# Refining a helical minibinder against a DUF4365 protein

The target was a bacterial DUF4365 domain-containing protein, and the sequence used may be just one domain of it.

Target sequence: MIDFIKSELKTFDLELTSKQNGREGVDFLIGDNQLYLKSIDLDTTQRSIKIAKQDLGELRDKLFVALILIIDKEPKVVYLIPSKNLSQSDSNIFIENNVSLMPSLSNWEIKVSSNTIQELIKYALENMTDKLKS

Starting 80-residue minibinder: MSVEEIAELLREITEELKEKLEKYPGKMSNEEISEMAKEVLKYFEKRNERLSKFIKGKYGREFFFMVVVLIKIILSEKSQ

Computed backbone of the complex, before any changes:
């Protein structure tokens, strides 16, 4: 997974590095930008990911969710989603789940469907390079 | 191709895939899915010279897998 993203970023002259004191396999850097990695395994019934609000922290310009789609046990597609886009209220893709009785379970959700995934093309790596370059 | 042109094309591909997958009531192997993705892309390539050039460029592999993703999602939704 990490080698896949690192290789894909290299085609755009971008370097993926580990975040000091970050969560292994999850927290990375591209220059000043922080990435939070999650995957969907399309060989399972999984069609969404959930990210605890406490794990992501404040939604901000220099924070992105890297959503990786896995086919046949291999990463094939990556989307870089600005964390600020997770709070869009009218999105069928980005869902906010608040769990008032257990706030530690509150999360940001990214859901894929056949009618909405086409909108993720703007987050494809080749379309996000300008936002990552400092 | 612009991001909006690619998204619009993917919506057209999605509709074609939904039509083709209507007759597949069960599971498809990854090999069958790959063949359908190739068949559908070939159909659209013949109709769209800009797509043909885009697929033959350095992003063609990614576009192929986006179509494979679409097929897997449609099949998942259909088998509810």
């Amino acid at each position: 997974m990490i080698d896949f993203i690192k290789s894909e970023l290299k085609t755009f002259d971008l370097e993926l590095t580990s975040k000091q004191n970050g969560r292994e396999g999850v927290d990375f850097l591209i220059g000043d930008n922080q990435l939070y990695l999650k995957s969907i395994d399309l060989d399972t019934t999984q069609r969404s990911i959930k990210i605890a609000k406490q794990d992501l922290g404040e939604l901000r310009d220099k924070l992105f969710v890297a959503l990786i789609l896995i086919i046949d046990k291999e990463p094939k597609v990556v989307y870089l989603i600005p964390s600020k886009n997770l709070s869009q209220s009218d999105s069928n893709i980005f869902i906010e789940n608040n769990v008032s009785l257990m706030p530690s379970l509150s999360n940001w959700e990214i859901k894929v469907s056949s009618n909405t995934i086409q909108e993720l093309i703007k987050y494809a790596l080749e379309n996000m390079t300008d936002k990552l370059k400092s | 191709m612009s991001v909006e042109e690619i998204a619009e094309l993917l919506r057209e591909i999605t509709e074609e895939l939904k039509e083709k997958l209507e007759k597949y009531p069960g599971k498809m192997s990854n090999e069958e899915i790959s063949e359908m993705a190739k068949e559908v892309l070939k159909y659209f390539e013949k109709r769209n010279e800009r797509l043909s050039k885009f697929i033959k460029g350095k992003y063609g592999r990614e576009f192929f897998f986006m179509v494979v993703v679409l097929i897997k999602i449609i099949l998942s939704e259909k088998s509810q």

The site combined a target helix carrying Q118 and I121, the adjoining loop around S114, strand residues such as I71 and K76, and charged groups such as E8 and D43. The binder faced it mainly with helices 1 and 4. All structures and outcomes here came from computation, and none from an assay. Each round mutated the best design so far, called the current lead.

## Charged residues at the rim

Round 1 changed R to Y at position 61, where the binder's helix 4 formed a salt bridge with target E8. Benchmarked against the current lead, the variant ranked far lower for predicted binding. Y61 found no stable partner, and binder Y59 and V68 lost their packing. The bulky ring may have disturbed the helix's seating, beyond simply removing a charge.

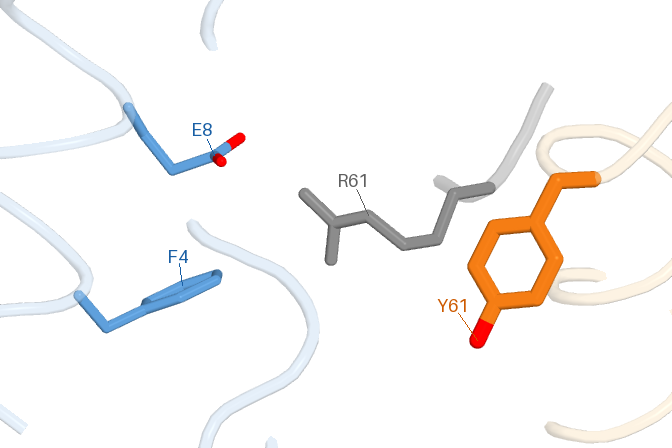
R to Y at position 61 near target F4 and E8, with the old side chain gray, the new one orange and target residues blue. Only one of the repeated predictions is pictured each time, with dashes for its possible hydrogen bonds; only those that persist from model to model count as bonds in the text.

Round 2 changed K to Y at position 58, a loop residue that only grazed target T11. There was reason to expect weaker binding. Y58 packed on target F12 and E126, while binder Y59 left F12 and hydrogen-bonded to target N127. The new ring may merely have displaced its neighbor.

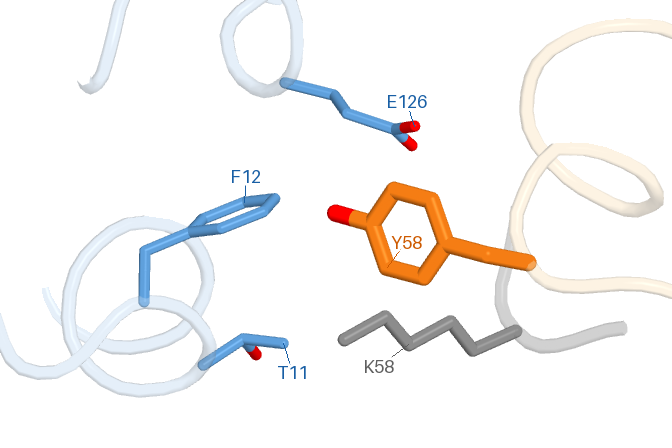
K to Y at position 58, with target T11, F12 and E126.

Round 3 changed R to Y at position 11 in helix 1, where arginine lay against target Q118 and paired with E119. Binding probably deteriorated. Tyrosine packed on both residues and hydrogen-bonded to E119, which in this design may have been a poor substitute for charge attraction.

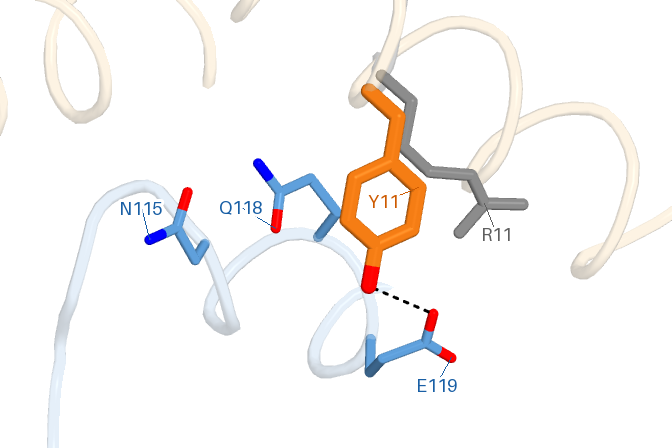
R to Y at position 11, with target N115, Q118 and E119.

## The target loops around S114 and D43

Round 4 changed L to F at position 70, a helix 4 residue in faint contact with target S114, I117 and Q118. Once it was introduced, the predicted interaction weakened sharply. The binder could no longer be placed reliably, perhaps because the space was too small for a ring.

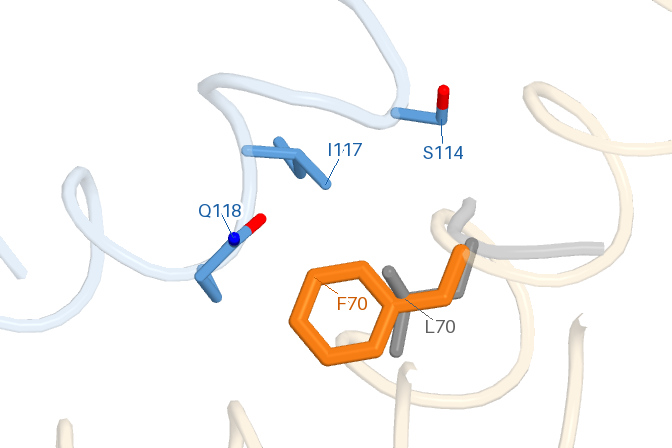
L to F at position 70, with target S114, I117 and Q118.

Round 5 changed K to R at position 72, where lysine packed on target L42 and I71 and formed a salt bridge with D43. The variant ranked far below the current lead for predicted binding. Arginine paired with both D43 and D72 on the target but left L42, and binder Y59 and V68 lost packing too. Its broad tip apparently fitted worse, despite the added salt bridge.

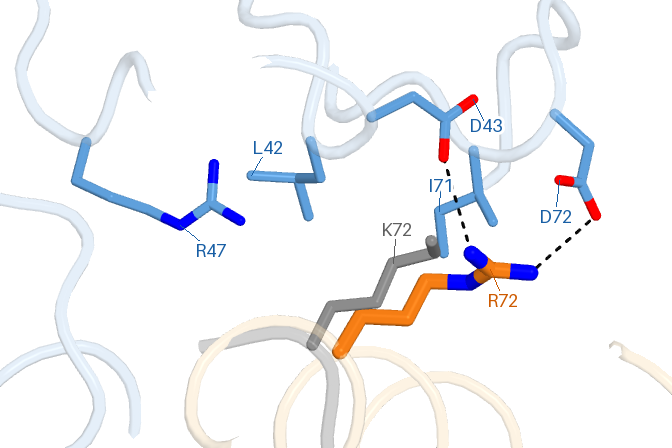
K to R at position 72, with target L42, D43, I71 and D72.

Round 6 changed K to R at position 18, a helix 1 residue hydrogen-bonded to target S114 and N115. Binding was expected to be neither stronger nor weaker. Arginine kept those bonds, suggesting that either long donor could serve. The lead retained lysine.

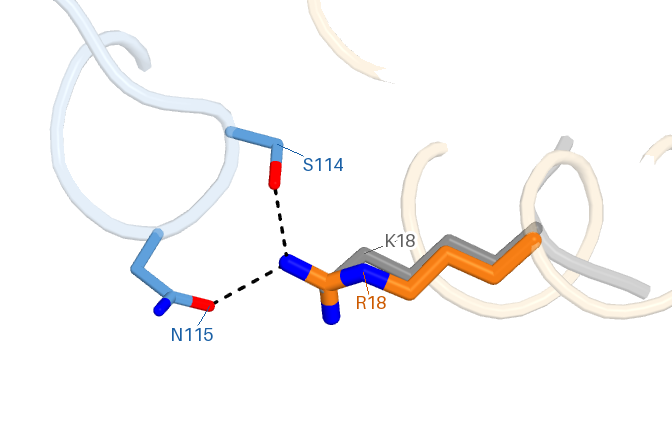
K to R at position 18, with target S114 and N115.

Round 7 changed E to S at position 77, where the end of helix 4 hydrogen-bonded to the backbone and side chain of target S114. Binding probably deteriorated severely. No dependable binding arrangement emerged; serine was likely too short to replace the carboxylate as an anchor.

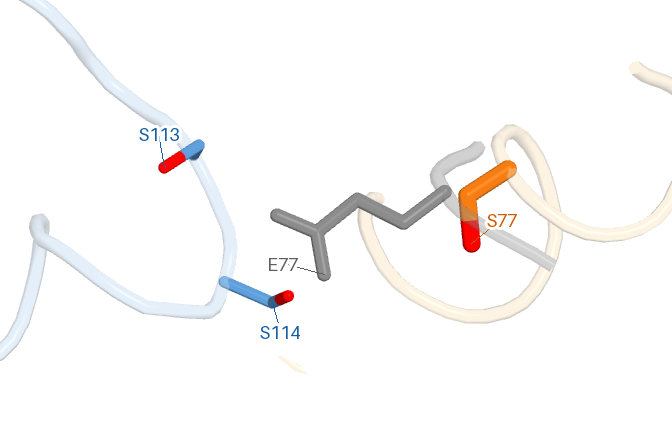
E to S at position 77, with target S113 and S114.

Round 8 changed T to S at position 14, a helix 1 residue that packed on target S114 and hydrogen-bonded to Q118. With this mutation, the modelled interaction weakened greatly. Serine only brushed those partners, so threonine's methyl group may have supplied packing and oriented the hydroxyl.

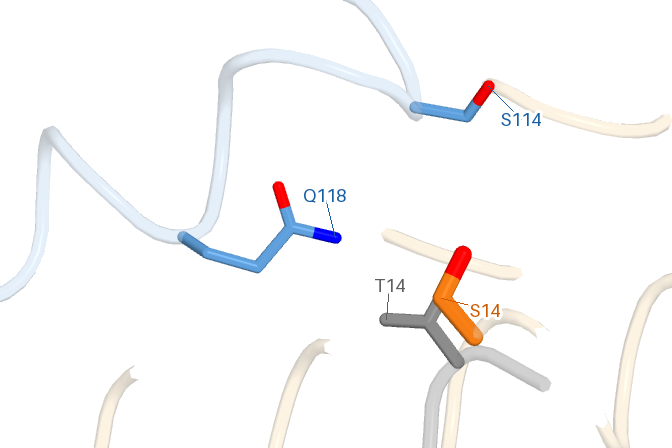
T to S at position 14, with target S114 and Q118.

Round 9 changed I to Y at position 73, where helix 4 rested on target V112, S113 and S114. Against the current lead, the variant ranked far lower for predicted binding. Its placement became uncertain, plausibly because tyrosine overfilled the space beside the loop.

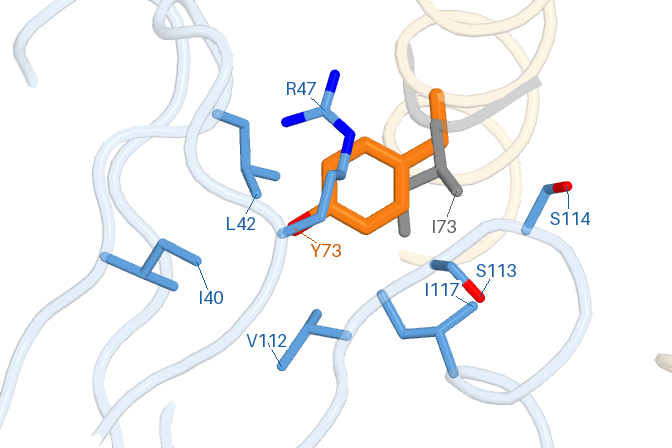
I to Y at position 73, with target L42, R47, V112, S113, S114 and I117.

## Along helix 4 and its neighbors

Round 10 combined K to S at position 18, R to V at position 61 and F to Q at position 65. The old residues engaged target S114 and N115, E8, and K76, respectively. There was reason to expect much weaker binding. Q65 still lay against K76, but S18 and V61 had no lasting partners, and binder I6 left target I121. The losses may have added up, though no mutation could be singled out.

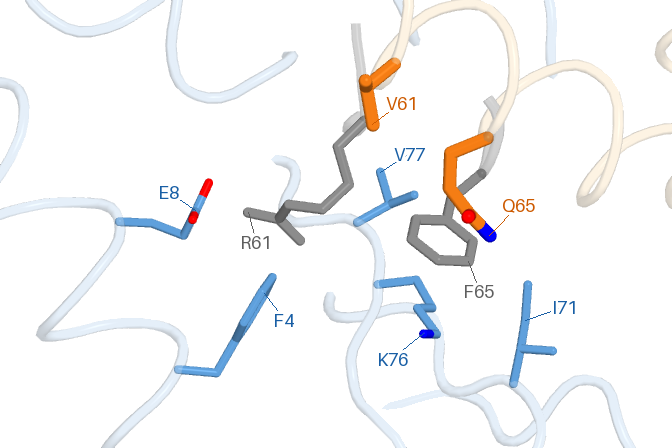
F to Q at position 65 and R to V at position 61, with target F4, E8, I71 and K76.

Round 11 combined K to A at position 58, M to A at position 66 and E to T at position 77. K58 had grazed target T11, M66 packed on I121, and E77 bonded to S114. Binding probably deteriorated greatly, and the complex had no trustworthy geometry. Shortening E77 was a plausible cause given round 7, but the other mutations could have contributed.

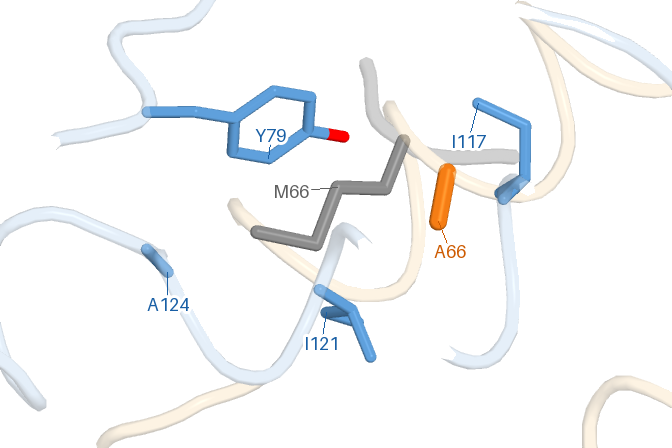
M to A at position 66, with target Y79, I117, I121 and A124.

Round 12 changed I to L at position 73, the residue lying on target V112, S113 and S114. Once it was introduced, the predicted interaction strengthened, and the variant became the current lead. Leucine kept those contacts and also reached target R47 and I117. Branching farther from the backbone probably let it fill the space without tyrosine's bulk.

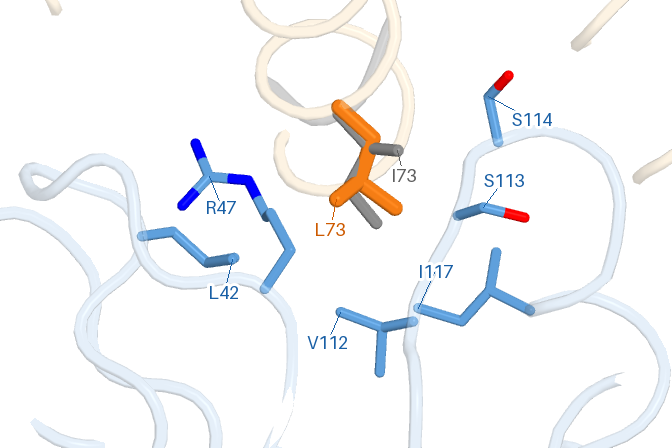
I to L at position 73, with target R47, V112, S113, S114 and I117.

Round 13 changed M to N at position 66, which in the current lead packed on target V77 and Y79. The variant ranked higher for predicted binding and was carried forward. Asparagine hydrogen-bonded to Y79 and packed on I121, so an amide seemed to suit the tyrosine's polar hydroxyl. In helix 1, A7 and L10 gained packing on target K122 and I117, although T14 lost its packing on S114.

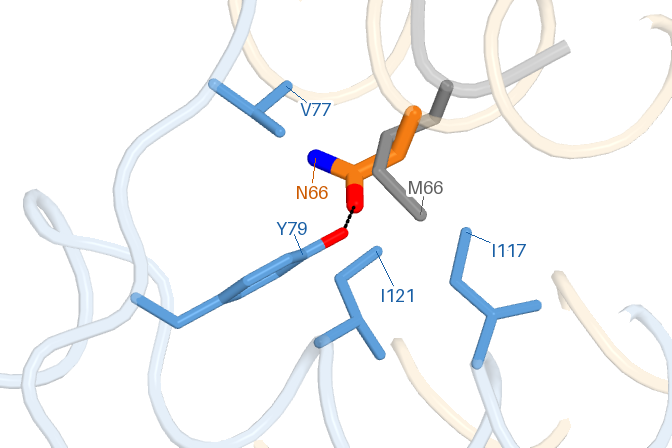
M to N at position 66, with target V77, Y79, I117 and I121.

## Helix 1 and the edges of the site

Round 14 again changed R to Y at position 11. Arginine still engaged target Q118 and E119, but now also sat near the positive K122. Binding was expected to be neither stronger nor weaker, and the lead stood. Tyrosine kept only the Q118 packing. Relief of repulsion may have offset the lost salt bridge, which would explain the difference from round 3.

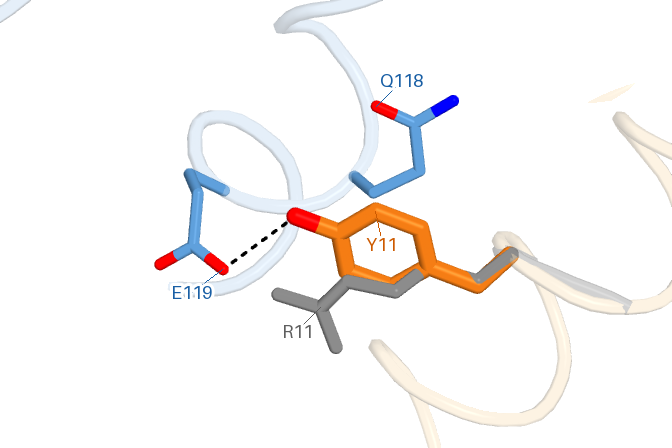
R to Y at position 11, with target Q118 and E119.

Round 15 combined N to S at position 30, Y to K at position 59 and E to G at position 62. N30, in helix 2, hydrogen-bonded to target D43 and D72 and packed on I71 and D72. Y59 lay on target E126, while E62 packed near A124 and bonded to the backbone of L125 and E126, close to the latter's negative charge. Binding probably improved, and this became the current lead. S30 kept packing on D72, K59 lay on E126, G62 hardly reached it, and binder K58 gained contact with target F12. Better charge matching around E126 was a likely reason, though no mutation was tested alone.

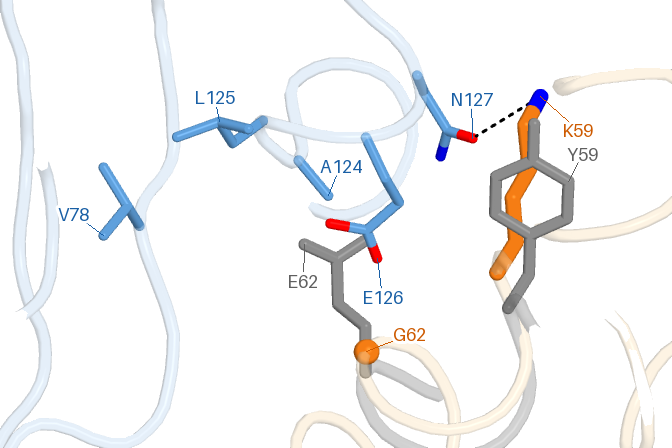
E to G at position 62 and Y to K at position 59, with target A124, L125, E126 and N127.

## The nonpolar patch around target I117 and the nearby strand

Round 16 combined L to E at position 10, L to V at position 73 and I to Q at position 74. L10 packed on target I117, Q118 and I121, L73 spanned L42, R47, the S114 loop and I117, and I74 skimmed S114. With these mutations, the predicted interaction weakened. E10 kept the same neighbors and Q74 packed on S114, but V73 lost R47, V112 and S114, and hydrogen bonds from binder T14 and K18 were lost. A charge against nonpolar residues and an undersized valine could each have hurt.

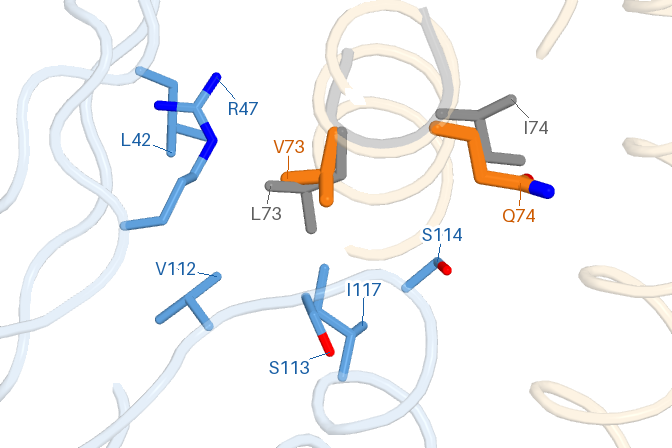
L to V at position 73 and I to Q at position 74, with target L42, R47, V112, S114 and I117.

Round 17 combined E to K at position 4, R to L at position 61 and L to A at position 70. E4 and R61 formed salt bridges with target K122 and E8, and L70 packed on S114 and I117. The variant ranked about equally for predicted binding and was not adopted. Both bridges vanished, and packing on I117 thinned. The contacts did not explain this tolerance, but it suggested that neither bridge was essential here.

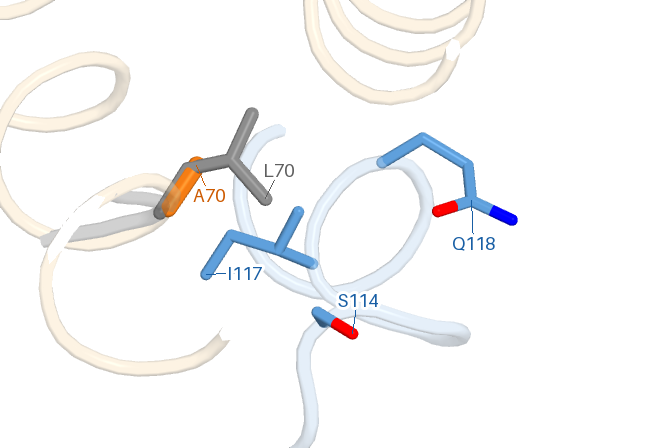
L to A at position 70, with target S114, I117 and Q118.

Round 18 changed F to L at position 65, where helix 4 packed on target K76. There was reason to expect little change in binding, and phenylalanine stayed. Leucine still lay on K76, although binder R61 lost target E8 and V69 lost L42. A nonpolar side chain seemed sufficient here, with or without a ring.

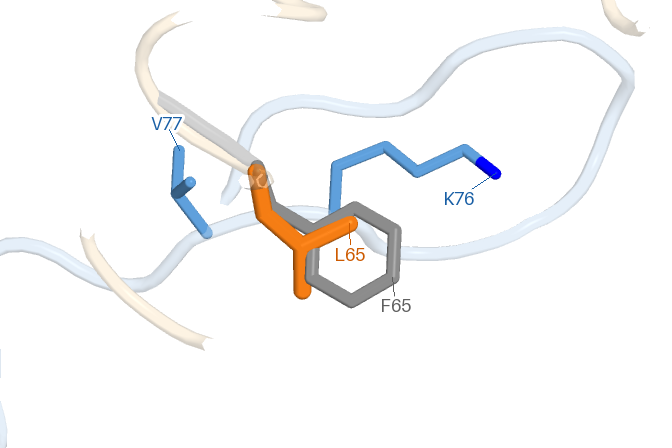
F to L at position 65, with target K76 and V77.

## What this target wants from a binder

The best design came from round 15 and carried S30, K59, G62, N66 and L73. It ranked far above the start for predicted binding, with a confidently modelled interface.

Final sequence: MSVEEIAELLREITEELKEKLEKYPGKMSSEEISEMAKEVLKYFEKRNERLSKFIKGKKGRGFFFNVVVLIKLILSEKSQ

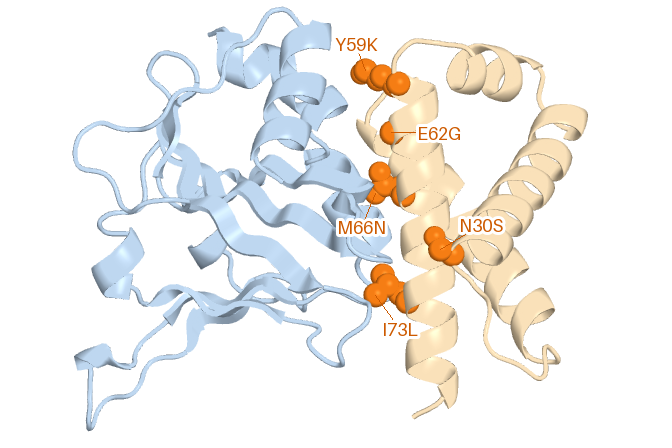
The final complex, with the target pale blue, the binder pale orange and side chains that differ from the start as orange spheres.

The predictions favored a closely fitted aliphatic center, with leucine at binder position 73 beside the target's S114 loop, supported by L10 and V69 on I117. Around it they favored precise polar side chains on the binder: E77 for target S114, T14 for Q118, N66 for Y79, K72 for D43, and lysine or arginine at position 18 for S114 and N115. Near the target's acidic E126, they favored a combination that added a positive charge and removed a negative one. Position 65 accepted phenylalanine or leucine.

The predictions argued against aromatic rings at binder positions 58, 61, 70 and 73, serine at 14 or 77, and arginine at 72. Salt bridges at the rim appeared negotiable in some designs, and an added contact did not ensure better predicted binding when neighboring packing was lost.